The target is an S4-like RNA binding protein from Acholeplasmataceae, possibly a single domain of it: MNQFIMNNEIMTLTQFLKVNDYINSGGEAKYFLKEYVVLVNGIVCDQRGKKLYPKDIVIVNNDEYILIYDQES

The starting binder is an antibody Fv: VH: QITLKESGPTLVKPTQTLTLTCTFSGFSLSTSGVGVSWIRQPPGKALEWLASIWSSDRTFNNPSLKSRLTVTKDTSKNQVVLTMTNMDPVDTATYYCARPGGLDSETADKNVWGQGTLVTVSS VL: DIQMTQSPSSLSTSVGDRVTITCRASQGISILLAWYQQKPGKAPKLLIYAASSLVSGVASRFSGSGSGTDFTFTISSLQPEDVATYFCQQFYNGLLTFGQGTKLEIK

Predicted complex (target, then binder):
């Protein structure tokens, strides 16, 4: 499981996909979510605006992440 | 009120294909983040998850049964169909369809199961 | 694949006793675990979601705890109507694996 450190207490799924190099631009998120399986806390997610929070579990295809927020970062 | 009901044959012969239909009401598979799962339970034994289908058209199959299982949906009829090939006496079980949920307060009370249907596989 | 190991497989105790059932995941699943109650001849009923959150309308004597790989289900004071089989289920990766179950009986 990969640890992902958030810069803020909230980010969107689109921002997550872009930061982790799954997509090059926000416009690609809709097509990515149709092509690849994405789970947020065990629920299949196809909404690019889905808000992600600290401690969320995000699975992109087979890549597993836990989101962590640390104000000292 | 959310309800689900399994229908189909209660007796099949070895090697035959089982087709079960889950008819549900009180929700739609057009709603994002909604799915339907198939689970079976041999008499006196543990629950075994078989397959899930989601509003996004994503499907998940139990890897131990992989090529035997097909799950499809008809959103306009509020139906999900499980097809399981090459039935064997060990597949005798009660088959349930259920709405998966329970990861937050909004979905937890929407975790509802059908009453189940016993399918016996015997010559 | 994620395997769920429940312990004990069966338990016989007295009305009013504290009941503890454990579930262990073969890998970390955070809090993405549920507990179900199944009475004979009936479909399972969800009692606890997200490891520790009680479903609305479920009696307060039921509770859950844990995260990662080790999870505990507790009945604080066993009642006659709690005779059932209890299952944990992981909801982490879309492959909804159940534990083997714990049959709970009253002496």
């Amino acid at each position: 499981m990969n640890q992902f450190i958030m810069n803020n207490e909230i980010m969107t799924l689109t921002q997550f996909l872009k930061v982790n190099d799954y997509i090059n631009s926000g416009g690609e998120a809709k097509y990515f979510l149709k092509e690849y399986v994405v789970l947020v806390n065990g629920i299949v997610c196809d909404q690019r605006g889905k808000k992600l929070y600290p401690k969320d579990i995000v699975i992109v295809n087979n890549d597993e992440y836990i989101l962590i927020y640390d104000q000292e970062s | 009120q959310i309800t689900l009901k399994e229908s189909g044959p209660t007796l099949v012969k070895p090697t035959q294909t089982l087709t079960l239909t889950c008819t549900f009401s009180g929700f739609s598979l057009s709603t994002s983040g909604v799915g339907v799962s198939w689970i079976r339970q041999p008499p006196g034994k543990a629950l075994e998850w078989l397959a899930s289908i989601w509003s996004s058209d994503r499907t998940f199959n139990n890897p131990s049964l992989k090529s035997r299982l097909t799950v499809t949906k008809d959103t306009s009829k509020n139906q999900v169909v499980l097809t399981m090939t090459n039935m064997d006496p060990v597949d005798t079980a009660t088959y349930y369809c259920a709405r998966p949920g329970g990861l937050d307060s909004e979905t937890a009370d929407k975790n509802v199961w059908g009453q189940g249907t016993l399918v016996t596989v015997s010559s | 694949d994620i395997q769920m190991t429940q312990s004990p497989s069966s338990l016989s105790t007295s009305v009013g006793d504290r009941v503890t059932i454990t579930c262990r995941a073969s890998q970390g699943i955070s809090i993405l675990l549920a507990w179900y109650q199944q009475k004979p001849g009936k479909a399972p009923k969800l009692l606890i979601y997200a490891a520790s959150s009680l479903v609305s309308g479920v009696a307060s004597r039921f509770s859950g705890s844990g995260s990662g790989t080790d999870f505990t289900f507790t009945i604080s004071s066993l009642q006659p109507e709690d005779v059932a089989t209890y299952f944990c289920q992981q909801f982490y990766n879309g492959l909804l694996t159940f534990g083997q179950g714990t049959k709970l009986e009253i002496k």

Binder residues are marked HC (heavy chain) or LC (light chain) and numbered sequentially along each chain. All structures and binding effects described here are computed, not measured.

The heavy chain meets the target from a helix end (Leu33 to Glu35) through the loop residues Tyr36, Val37, Asn41 to Val44, Asp46 and Gln47. The light chain shares target Asn41 and covers Met1 and the strand residues Ile57, Ile59 and Glu64. Each step mutates the parent, meaning the best design so far.

## Step 1: HC W54D

HC Trp54, in CDR-H2, rests on target Ile43 and Val44. The W54D variant is predicted to be far less able to bind, and the parent stays.

The variant cannot be placed on the target with confidence, so its contacts are unknown. A small, charged aspartate is probably a poor substitute for a broad ring over hydrophobic side chains.

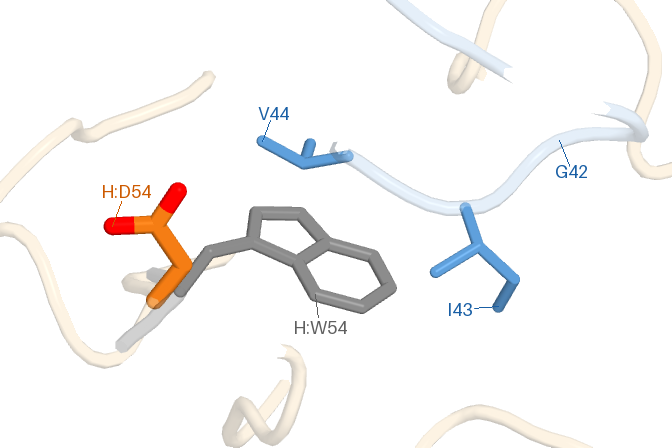
HC W54D is laid onto the parent's pose near target Gly42, Ile43 and Val44, with the old side chain gray, the new one orange and the target's residues blue. Throughout, dashed lines are the polar contacts of just the one model drawn; only those that persist from model to model count as bonds in the text.

## Step 2: LC F91Y

LC Phe91, in CDR-L3, only grazes target Asn41 and Gly42. F91Y is expected to strengthen the complex greatly, and it is carried forward.

Tyrosine makes the same glancing contacts, so these do not explain the gain. Its hydroxyl may suit the polar edge of the target loop or help settle the binder's own loops.

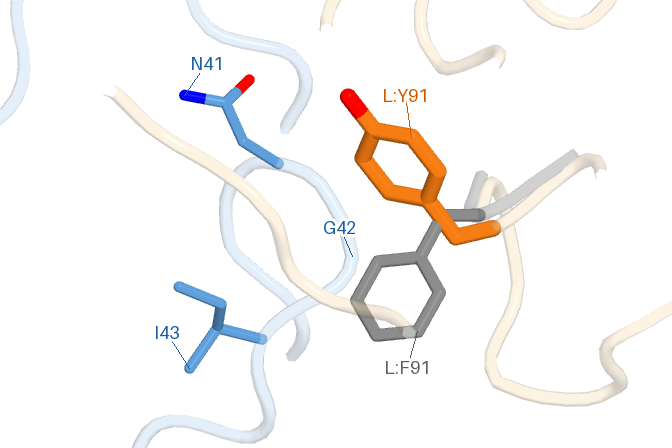
LC F91Y is shown beside target Asn41, Gly42 and Ile43.

## Step 3: LC L32F

LC Leu32, in CDR-L1, lies against target Asn41 and Ile57. The L32F variant is predicted to bind much less strongly than the parent and is dropped.

Phenylalanine touches the same residues, leaving no lost contact to blame. Its larger, flat ring may fit this spot less comfortably than branched leucine.

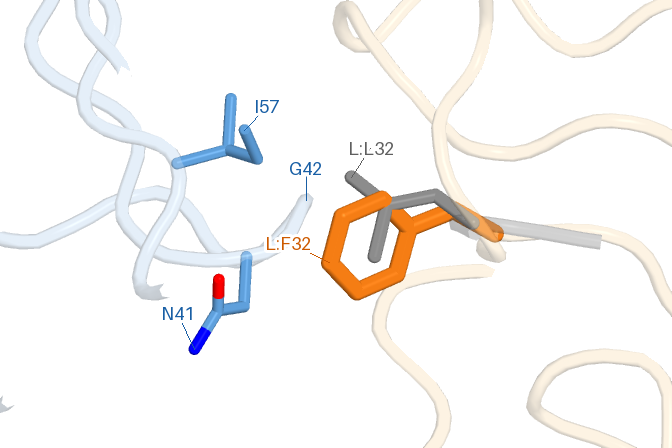
LC L32F is shown with target Asn41, Gly42 and Ile57.

## Step 4: HC F60D

HC Phe60, in CDR-H2, contacts target Val44 in the parent. With F60D, the modelled interface binds far worse, so phenylalanine stays.

No reliable pose emerges for this variant. The likely cost is the exchange of a nonpolar ring for a carboxylate, which is expensive to strip of water next to a valine.

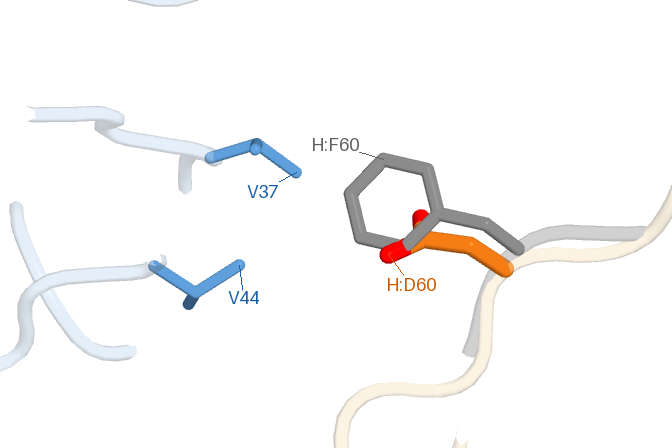
HC F60D is laid onto the parent's pose beside target Val37 and Val44.

## Step 5: LC Y92G

LC Tyr92, in CDR-L3, lies across target Met1, Ile59 and Glu64 and hydrogen-bonds to that glutamate. The computed verdict on Y92G is an impaired binder, and the parent stands.

Glycine only brushes target Leu39, Gly42 and Ile59. Losing the ring's packing and the hydrogen bond plausibly accounts for the decline, and a more flexible loop may add to it.

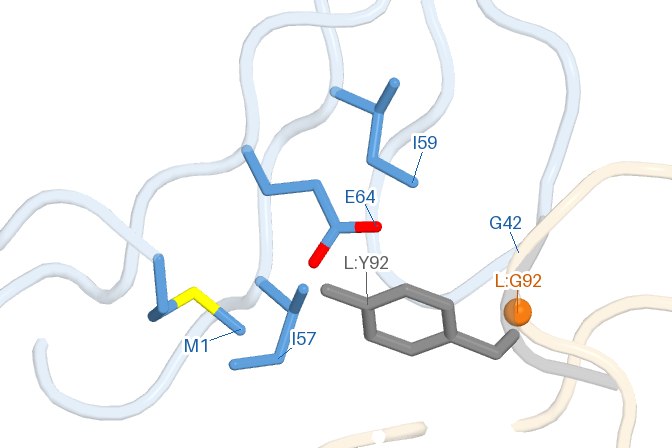
LC Y92G is shown with target Met1, Gly42, Ile57, Ile59 and Glu64.

## Step 6: HC W54Q

This mutation puts a neutral amide in place of HC Trp54, the ring over target Ile43 and Val44. In the W54Q variant, the predicted interaction is greatly weakened, and tryptophan is kept.

Glutamine scarcely reaches those residues, and the pose shifts. HC Ser32 loses its hydrogen bond to target Asp46, HC Ser56 its packing on that residue, and HC Arg58 its bond to the target Lys34 backbone. HC Glu106 now touches and hydrogen-bonds to target Tyr53, while HC Asp104 approaches the like charge of target Asp56. Since both charged and neutral replacements fare badly, the tryptophan's large nonpolar face probably anchors the pose.

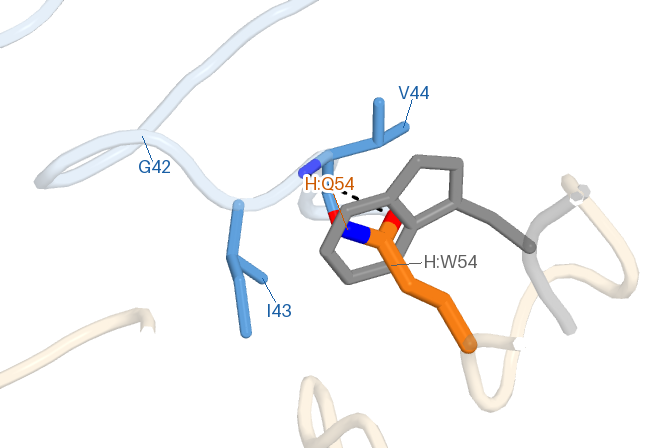
HC W54Q is shown near target Gly42, Ile43 and Val44.

## Step 7: HC R58K

HC Arg58, in CDR-H2, hydrogen-bonds to the backbone of target Lys34, Glu35 and Tyr36 and leans on target Tyr36, Val37 and Val44. R58K is predicted to leave the binder better able to bind, and this variant becomes the parent.

Lysine keeps the packing and bonds to the backbone of target Leu33, Lys34 and Tyr36, while HC Phe60 picks up target Val37. Carbonyls exposed at a helix end welcome a positive charge. Lysine's compact tip may fit among them more easily and let the neighbouring ring settle.

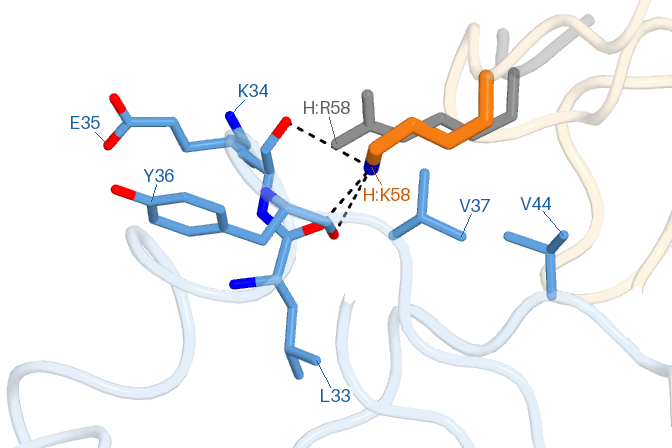
HC R58K is shown with target Leu33 through Val37 and Val44.

## Step 8: LC Y92Q

In this parent, LC Tyr92 contacts target Met1, Ile57, Ile59 and Glu64, with a hydrogen bond to the last. Y92Q is expected to weaken the complex and is not adopted.

Glutamine retains the bond to target Glu64 and the contact with Ile59, but gives up the other packing. This suggests that the hydrogen bond alone is not enough and that the ring's coverage matters.

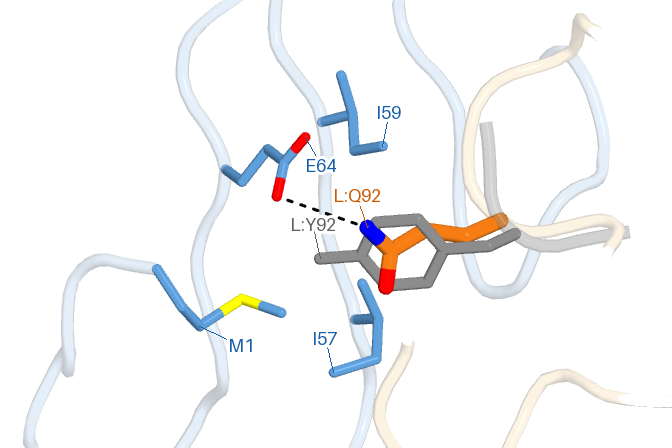
LC Y92Q is shown with target Met1, Ile57, Ile59 and Glu64.

## Step 9: LC L32F

LC Leu32 still sits against target Asn41 and Ile57, and L32F is now tried with HC Lys58 present. The variant is computed to bind far less strongly than the parent, so leucine remains.

As in step 3, the ring keeps the same partners and the contacts offer no explanation. Agreement across both parents points to a local problem of fit, independent of the HC mutation.

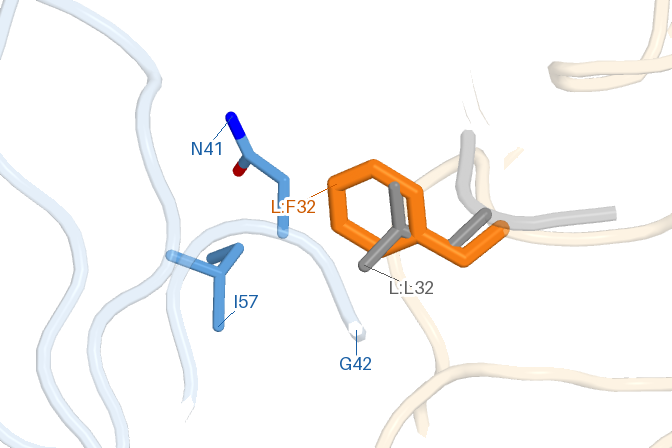
LC L32F is shown beside target Asn41, Gly42 and Ile57.

## Step 10: LC L32M

Flexible, unbranched methionine replaces LC Leu32, which contacts target Asn41 and Ile57. For L32M, the interface is predicted to bind worse, and the parent is unchanged.

Methionine keeps target Asn41 but loses Ile57, which may explain the decline. Taken with phenylalanine, it suggests that this position needs leucine's shape as well as its hydrophobicity.

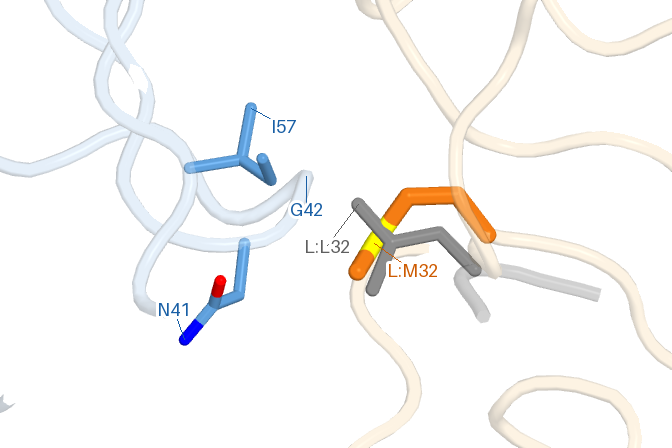
LC L32M is shown with target Asn41, Gly42 and Ile57.

## Step 11: LC Y92E

Glutamate replaces LC Tyr92, which covers target Met1, Ile57 and Ile59 and both touches and hydrogen-bonds to Glu64. The prediction for Y92E is a poorer binder, and tyrosine stays.

Only the packing on target Ile59 survives, and the new carboxylate sits near that of target Glu64. Repulsion may contribute, but glycine and glutamine also fall short, so loss of the ring is the likelier common cause.

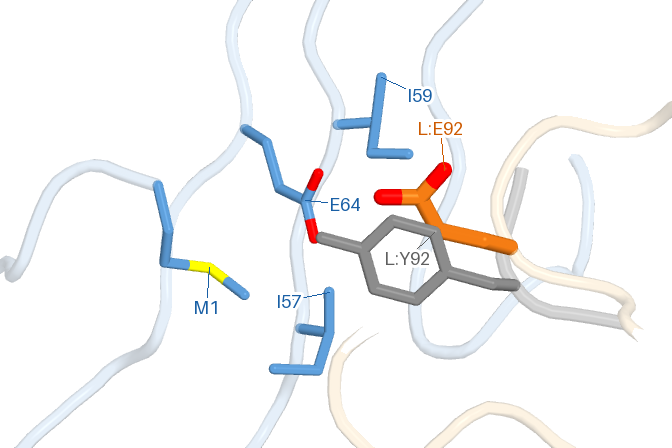
LC Y92E is shown with target Met1, Ile57, Ile59 and Glu64.

## Step 12: LC G94Y

LC Gly94, in CDR-L3, makes only faint contact with target Leu39. In the G94Y variant, the modelled interaction is severely weakened, and the mutation is set aside.

Tyrosine reaches target Val37, but HC Lys58 loses its contact with target Val44. The added bulk may crowd a patch that CDR-H2 already occupies, or the loop may need glycine's backbone freedom.

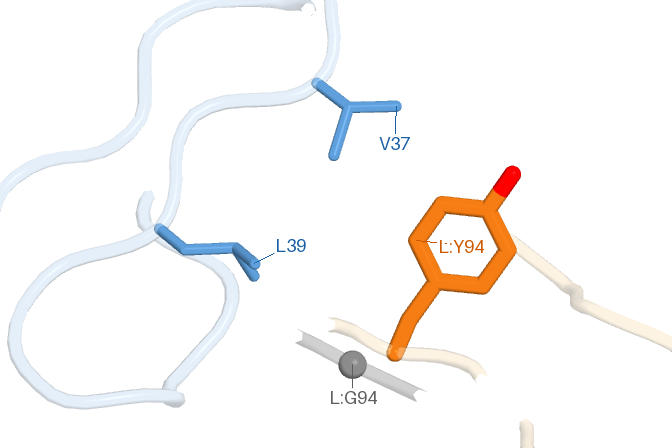
LC G94Y is shown beside target Val37 and Leu39.

## Step 13: LC S30P

LC Ser30, in CDR-L1, touches target Ile57. The S30P variant is predicted to be about as able to bind as the parent, which is retained.

Proline keeps target Ile57 and adds Met1. Contact with a chain terminus, which is often mobile, may be worth little.

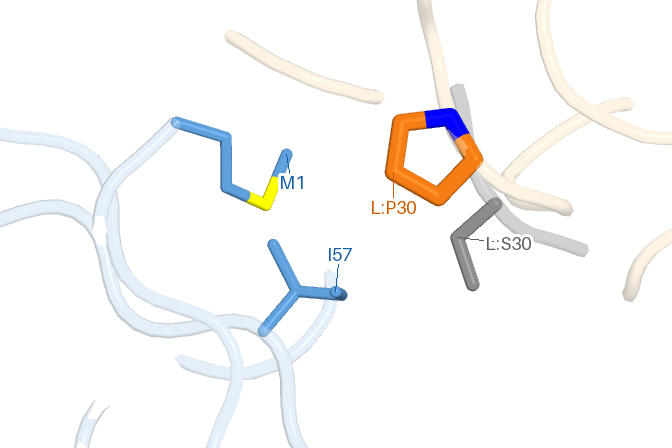
LC S30P is shown with target Met1 and Ile57.

## Step 14: HC F60Y

HC Phe60 rests on target Val37 and Val44. F60Y, which adds a hydroxyl to the ring, is expected to weaken the complex and is not carried forward.

Tyrosine holds target Val44 but loses Val37, and HC Lys58 loses its bonds to the backbone of target Leu33 and Lys34. Accommodating the hydroxyl probably moves the ring and disturbs the lysine. Together with step 7, this suggests that the two positions are coupled.

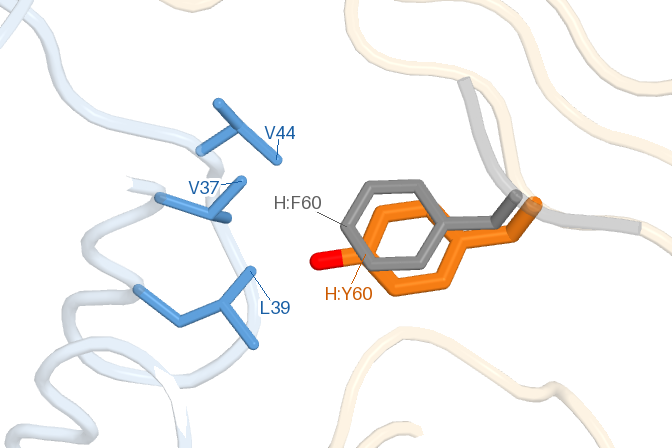
HC F60Y is shown with target Val37, Leu39 and Val44.

## Step 15: HC G101P

HC Gly101, in CDR-H3, has no consistent contact with the target. The G101P variant is predicted to bind more strongly than the parent and replaces it.

Proline makes no lasting contact either, but HC Asp104 now packs against target Ile43. The benefit is probably indirect: proline restricts the backbone and may hold the loop in a shape suited to binding.

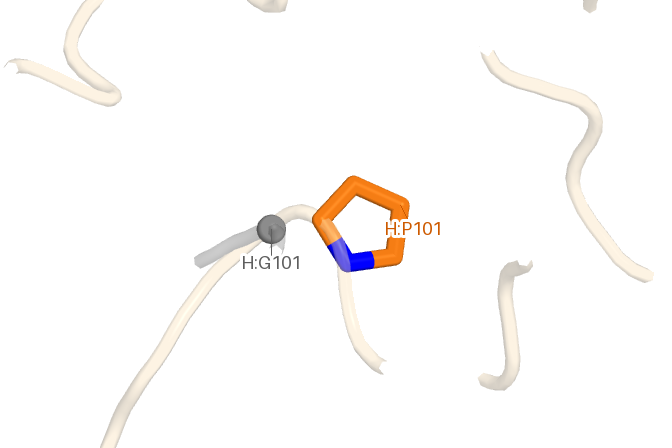
HC G101P is shown with no target residue close enough to be drawn.

## The resulting design

The best design carries LC F91Y + HC R58K + HC G101P. It has a confidently modelled interface and is predicted to bind far better than the start.

Its sequence is: VH: QITLKESGPTLVKPTQTLTLTCTFSGFSLSTSGVGVSWIRQPPGKALEWLASIWSSDKTFNNPSLKSRLTVTKDTSKNQVVLTMTNMDPVDTATYYCARPPGLDSETADKNVWGQGTLVTVSS VL: DIQMTQSPSSLSTSVGDRVTITCRASQGISILLAWYQQKPGKAPKLLIYAASSLVSGVASRFSGSGSGTDFTFTISSLQPEDVATYFCQQYYNGLLTFGQGTKLEIK

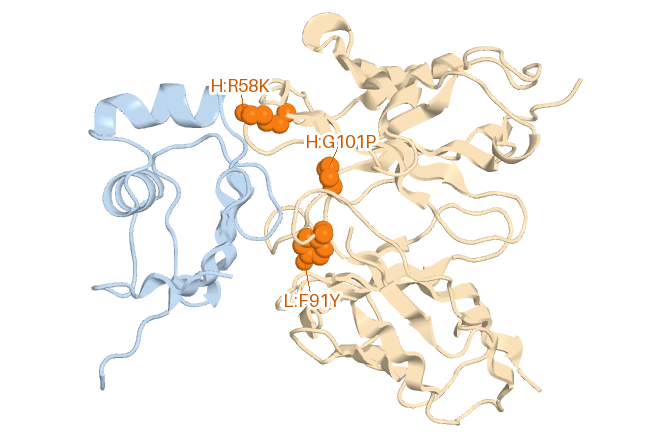
The whole final complex is shown with the target pale blue, the binder pale orange and the side chains that differ from the start as orange spheres.

## What this target wants

The predictions favor aromatic cover for the target's hydrophobic patches: HC Trp54 over Ile43 and Val44, HC Phe60 over Val37 and Val44, and LC Tyr92 over Met1, Ile57 and Ile59, with a hydrogen bond to Glu64. They prefer HC Lys58 to arginine against the backbone at the target's helix end, and LC Leu32 against target Asn41 and Ile57. LC Tyr91 and HC Pro101 are favored despite little or no direct contact, possibly because they shape the loops. HC Ser32 and HC Ser56 meet target Asp46 but remain untested, and LC position 30 accepts serine or proline.

The predictions disfavor trading the anchoring rings for acids or, where tried, glutamine or glycine. They also argue against a hydroxyl on HC Phe60, phenylalanine or methionine at LC position 32, and a bulky tyrosine in place of LC Gly94. Overall, they favor preserving the existing fit over reaching for an extra contact.